The binder covers a surface of the bacterial ribosomal protein S18 acetylase RimI made up largely of helices, with neighbouring loops and strands, where acidic side chains lie beside aromatic and aliphatic ones. All structures and binding outcomes here come from computation, not experiment.

Target sequence: MGFTVRIAVAGDYEAVAKIMYQVQKLHVDWRPDIYQDNPYFFDEDYYSFLLDKGSMYVAETEGKVVGVLGIDRRHIENPAQVTRDVIFIDSMAVDAEYRGKGIGHLFFDKVKAIKEEEGLDGIELQVNARNAAAREMYRKCGFTEKSINMELL

Starting nanobody: QVQLVESGGGLVQAGDSLTLSCAASGRTLNIYYLGWFRQHPGKEREFVASISVSRGTTYYADSVKGRFTISRDDVKNMVYLQMNSLKPEDTAVYYCAAIGYTPSIFDRQPTYYWGQGTQVTVSS

Residues are numbered sequentially along each chain, not by an antibody scheme. Each step mutates the parent, meaning the best binder so far.

## Step 1

Are L29D and D107N likely to make the binder stickier toward RimI?

Result: No, predicted binding is about the same, and the parent stays. In CDR1, residue 29 only grazes target F49 and K53 as either leucine or aspartate. In CDR3, D107N gives up a hydrogen bond and packing with target Y35, which suggests that this contact is dispensable.

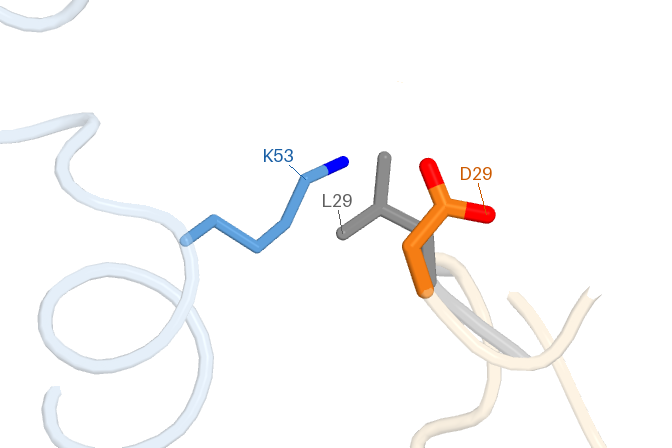
L29D beside target K53, with the old side chain gray, the new one orange and the target blue. Dashes in these pictures mark polar contacts in a single prediction; the discussion ignores those that don't recur across predictions.

## Step 2

Do L29D and Y32I give RimI a stronger partner than the parent?

Result: Yes, a far stronger predicted partner, and both mutations are carried forward. Residue 29 remains marginal. Also in CDR1, Y32 packs against target D45, Y46 and F49 and hydrogen-bonds to the Y46 backbone, whereas isoleucine touches only the two rings. Binder Y33 now bonds to target D45, and both it and binder S52 pack there. The smaller side chain may let these neighbours settle closer, although Y32I is not tested alone.

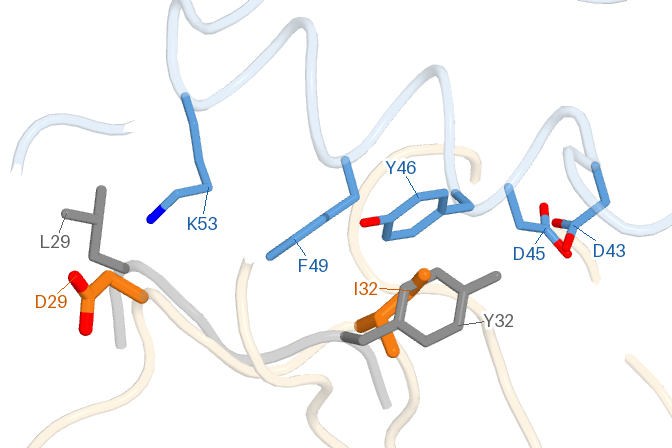
Y32I and L29D with target D43, D45, Y46, F49 and K53.

## Step 3

How does the I31M, T57R, Y59N, P103Y variant bind compared with the parent?

Result: It is predicted to bind more weakly and is dropped. Residue 31 still brushes target F49. In CDR2, T57R turns a hydrogen bond with target D45 into a salt bridge, while Y59N loses its bond there. In CDR3, P103Y trades a backbone bond to target R74 for broader contact, including L50, S55 and I71, and binder I105 leaves target Y46. The losses may outweigh the added packing.

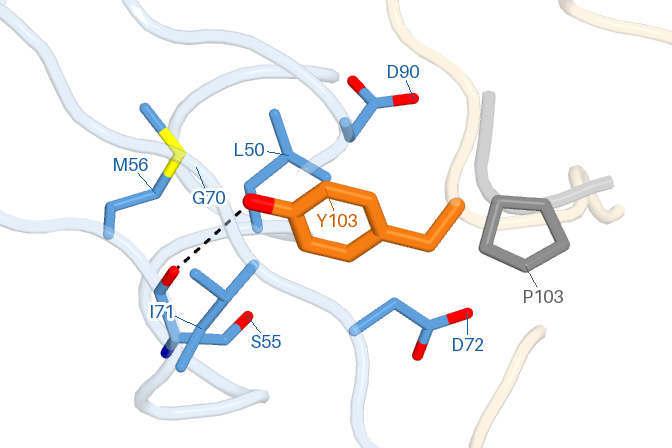
P103Y with target L50, S55, I71, D72 and D90.

## Step 4

Is I31T with S104R affinity-enhancing, affinity-reducing or affinity-neutral?

Result: Roughly affinity-neutral in the prediction, so the parent stays. Residue 31 remains peripheral. S104 hardly reaches RimI, whereas arginine meets target F88, forms a salt bridge with D90 and hydrogen-bonds to Q126. Elsewhere, binder N30 and Y59 gain contacts and P103 loses its backbone bond. The contacts do not explain why these gains bring no benefit.

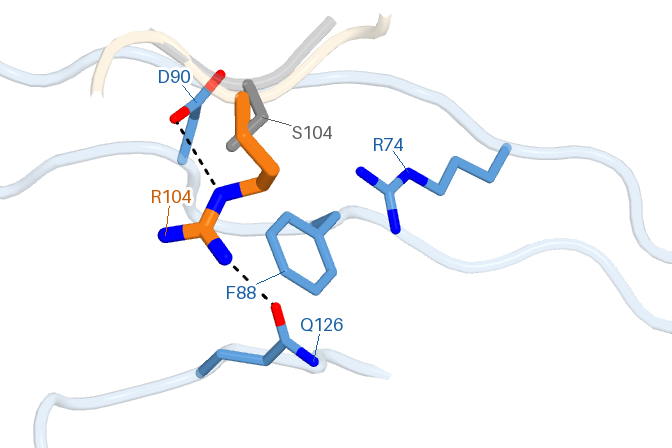
S104R with target R74, F88, D90 and Q126.

## Step 5

If built, would the Y59L, Y101H, P103F, I105L variant beat the parent?

Result: Probably not; it is predicted to fall far short and is dropped. Binder residues 59 and 33 lose their hydrogen bonds to target D45. In CDR3, Y101H adds a bond to target Y46, but P103F loses target D72 and R74, and I105L no longer reaches target L50. Weakening polar and hydrophobic contacts together may explain the large decline.

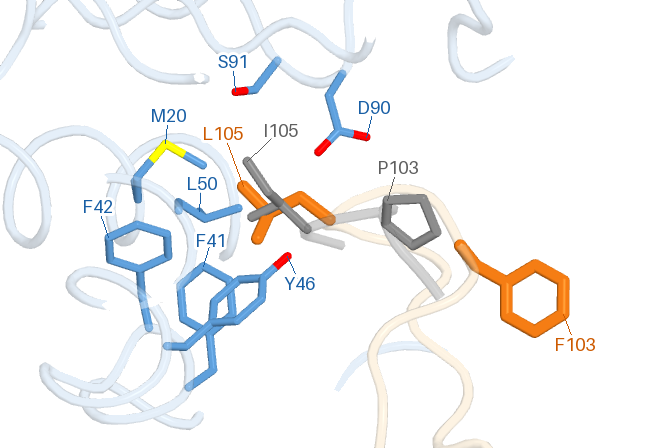
I105L and P103F with target M20, F42, Y46, L50 and D90.

## Step 6

Are I32L, Y101M, P103Y and I105H likely to make the binder stickier?

Result: No, it is expected to be less sticky, and the parent stays. I32L and Y101M both lose packing against target Y46, while P103Y again spreads toward target S55 and I71. I105H adds a hydrogen bond to target D90 but loses F42, Y46 and L50. Polar histidine plausibly suits that greasy patch poorly, though its effect is not isolated.

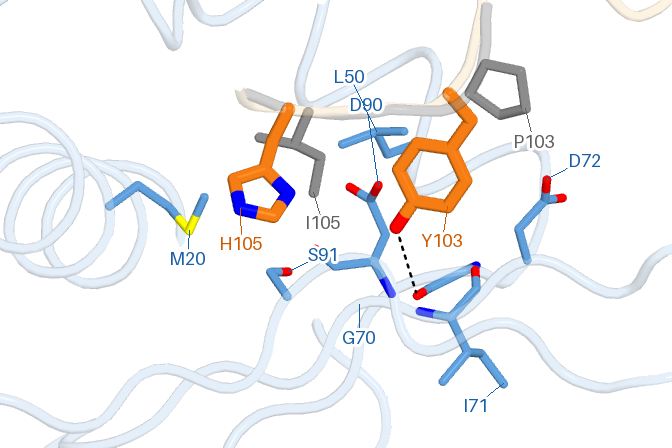
I105H and P103Y with target M20, L50, S55, I71 and D90.

## Step 7

Do R55N, P103D, S104Y and F106L give RimI a stronger partner?

Result: No, a far weaker one in the prediction, and it is dropped. The variant cannot be placed reliably, so its contacts are unknown. In the parent, R55 of CDR2 forms salt bridges with target E44 and D45, and F106 rests against target M20, V23, H27 and F41. Removing a positive charge and adding a negative one near target D72 may be unfavourable.

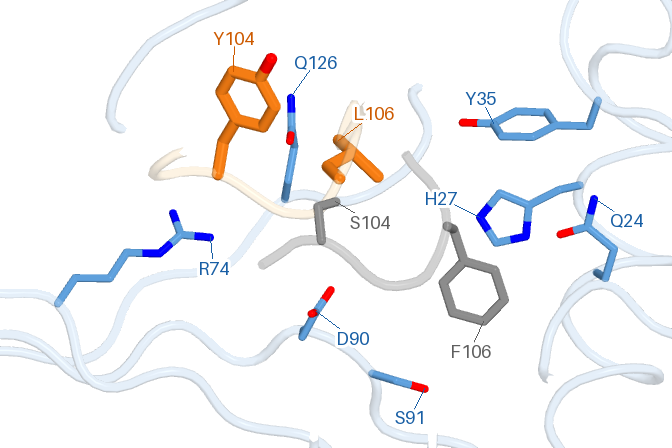
F106L and S104Y laid onto the parent's pose, with target Q24, H27, Y35, R74 and D90.

## Step 8

How does the S104P, P110E variant bind compared with the parent?

Result: It is predicted to bind more tightly and becomes the parent. P104 only skims target F88, D90 and Q126, residue 110 has no lasting contact in either form, and binder P103 loses its backbone bond to target R74. The contacts do not explain the gain. Proline might stiffen CDR3 in a useful shape, but the two mutations cannot be separated.

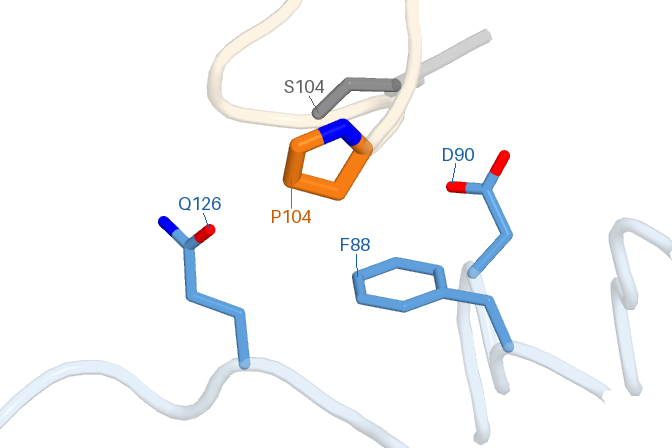
S104P with target F88, D90 and Q126.

## Step 9

Does Y59S with F106L enhance affinity, reduce it or leave it alone?

Result: It reduces predicted affinity, and the parent stays. Serine at 59 seems too short to reach target D45, and binder Y33 also loses its bond there. F106L keeps four of phenylalanine's neighbours but loses target M20. Either mutation could be responsible.

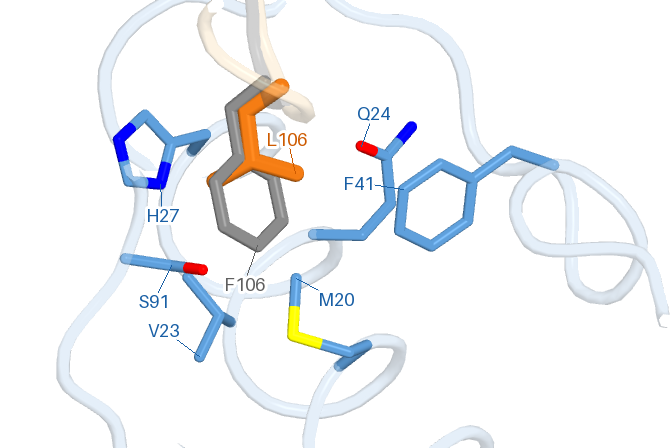
F106L with target M20, V23, Q24, H27 and F41.

## Step 10

Would a variant with Y33P, S54N, Y101F and P104A outbind the parent?

Result: Probably not; modelled binding is far weaker, and the parent stays. No dependable bound arrangement emerges. In the parent, Y33 bonds to target D45, S54 bonds to target D52 and the F49 backbone, Y101 lies against target Y46, and P104 makes little contact. Proline cannot supply the hydrogen bond of Y33 and may distort CDR1, one of several possible causes.

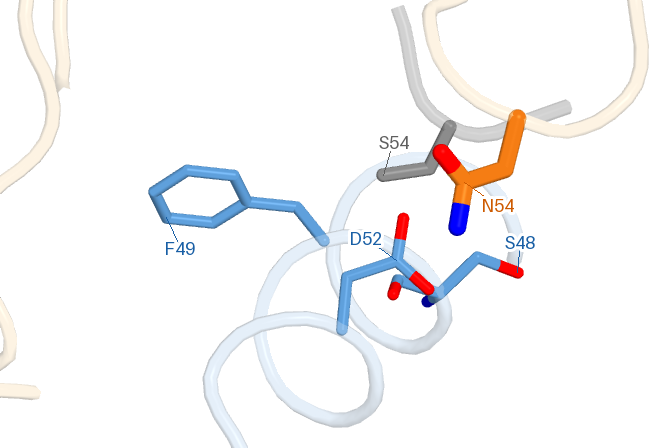
S54N laid onto the parent's pose, with target S48, F49 and D52.

## Step 11

Are I32F and F106W likely to make the binder stickier?

Result: No, it is predicted to be less sticky, and neither is kept. F106W adds contacts with target Y35 and S91 and a hydrogen bond to Q24. I32F reaches target D45, but binder Y33 loses its hold on that residue, and binder I105 leaves target L50. The larger rings may gain contacts at their neighbours' expense.

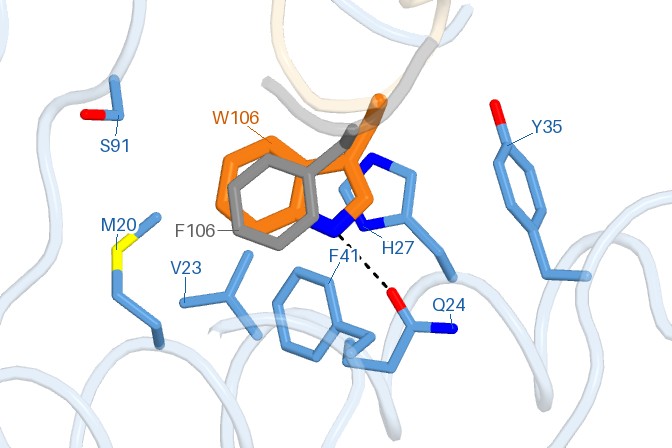
F106W with target M20, V23, Q24, H27, Y35, F41 and S91.

## Step 12

Do F106Y and D107W give RimI a stronger partner?

Result: No, a far weaker predicted partner, so the parent stays. F106Y loses target Q24, H27 and F41, while D107W takes over the first two. Binder R108 gains a salt bridge with target D43, but binder I105 loses target M20 and F42. The added hydroxyl and bulk may unseat this hydrophobic stretch of CDR3.

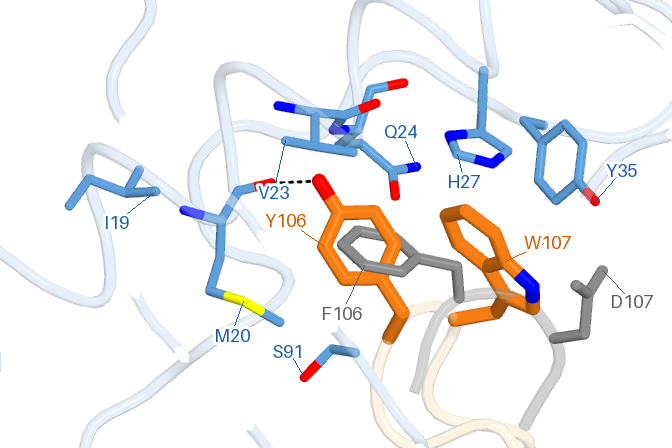
F106Y and D107W with target M20, V23, Q24, H27, Y35 and S91.

## Step 13

How does the D29P, I32F variant bind compared with the parent?

Result: Its computed binding is far weaker, and it is dropped. P29 scarcely meets target K53. I32F again reaches target D45, and although binder N30 and S54 gain contacts, Y33 loses target D45 and I105 loses target L50. The same losses occur in step 11, suggesting that a ring at 32 crowds the interface. Proline may add a backbone penalty.

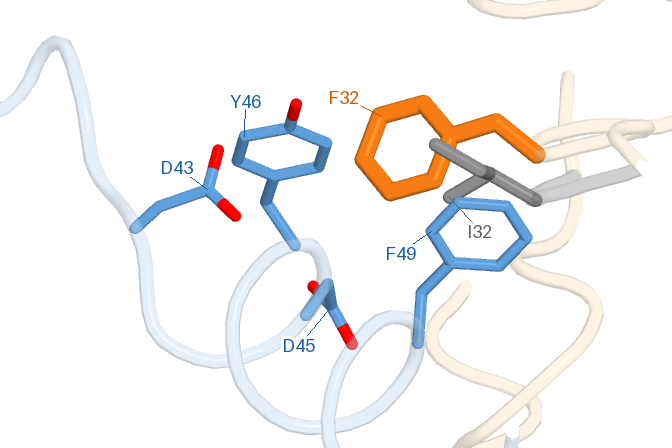
I32F with target D43, D45, Y46 and F49.

## Step 14

Is Y101F with R108E affinity-enhancing, affinity-reducing or affinity-neutral?

Result: Strongly affinity-reducing in the prediction, and neither is kept. The variant's position on RimI is uncertain. In the parent, both CDR3 residues rest against target Y46, and R108 donates a hydrogen bond to the target F41 backbone. Glutamate cannot replace that donor and may be repelled by nearby acids. However, Y101F also appears in step 10, so the lost hydroxyl could matter too.

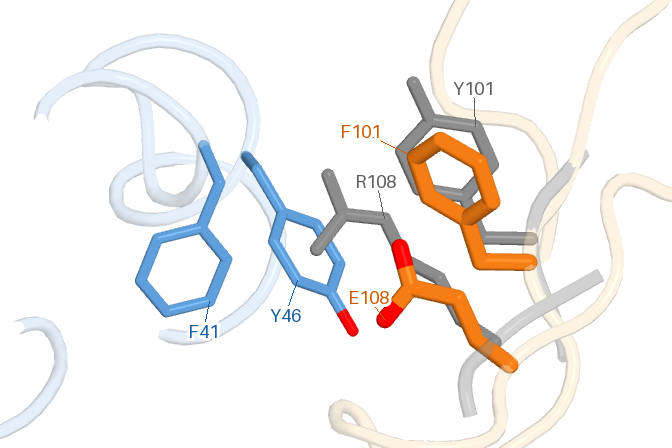
Y101F and R108E with target F41 and Y46.

## Step 15

If built, would the I32Y, R55E variant beat the parent?

Result: Probably not; it is expected to bind far more weakly and is dropped. The restored Y32 keeps contact with target Y46 and F49. R55E loses the salt bridges to target E44 and D45 and holds only S48, while binder S52 loses its bond to target D45. Charge repulsion is a plausible cause, and the returning ring may contribute.

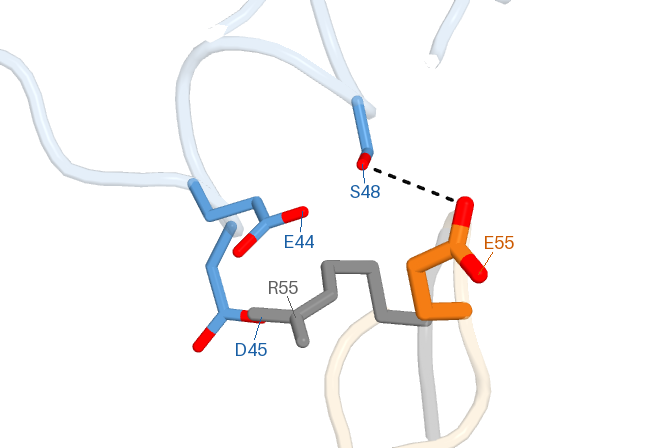
R55E with target E44, D45 and S48.

## Step 16

Are I99L, P103G, D107G and Q109V likely to make the binder stickier?

Result: Yes, it is predicted to be stickier, and all four CDR3 mutations are kept. Residues 99 and 109 make no persistent contact before or after, and 103 remains marginal. D107G gives up target Y35, and binder S54 loses its bond to the target F49 backbone. The contacts leave the gain unexplained; perhaps the glycines let the loop settle with less strain.

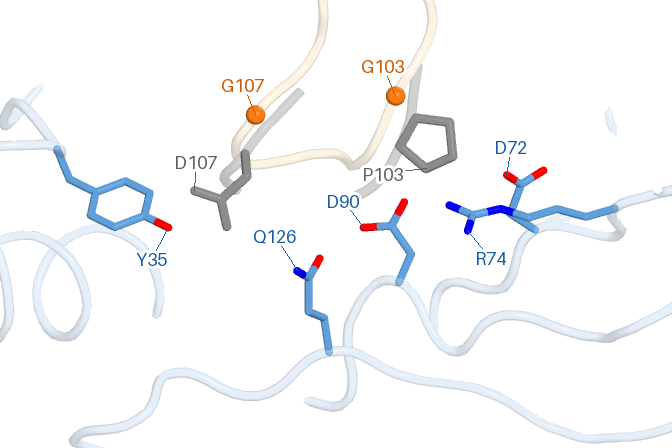
P103G and D107G with target Y35, D72, R74, D90 and Q126.

## What RimI wants from a binder

The best design comes from step 16 and is predicted to bind far better than the start. It carries L29D, Y32I, I99L, P103G, S104P, D107G, Q109V and P110E.

Final sequence: QVQLVESGGGLVQAGDSLTLSCAASGRTDNIIYLGWFRQHPGKEREFVASISVSRGTTYYADSVKGRFTISRDDVKNMVYLQMNSLKPEDTAVYYCAALGYTGPIFGRVETYYWGQGTQVTVSS

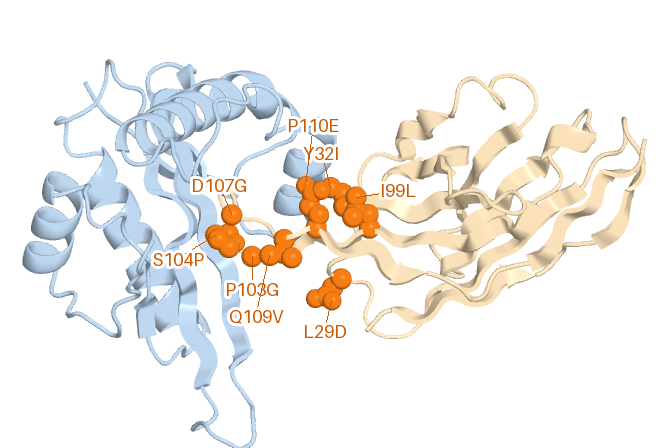
The final complex, with RimI pale blue, the binder pale orange and the side chains that differ from the start as orange spheres.

Because mutations come in groups, preferences at single positions are inferences. The predictions favour a hydrophobic pair in CDR3: I105 against target M20, F41, F42, Y46 and L50, with a backbone bond to D90, and F106 against target M20, V23, Q24, H27 and F41. Binder Y101, R108 and a compact isoleucine at 32 cover target Y46.

At the acidic helix they favour hydrogen-bond donors and positive charge. Binder Y33, S52 and Y59 bond to target D45, binder S54 bonds to target D52, and binder R55 pairs with target E44 and D45.

They disfavour variants with acids at binder positions 55 or 108, rings at 32, or replacements for Y59, Y101, I105 or F106. Glycine at 103 and 107 and proline at 104 appear in improved designs, whereas larger side chains there can add contacts without improving predicted binding.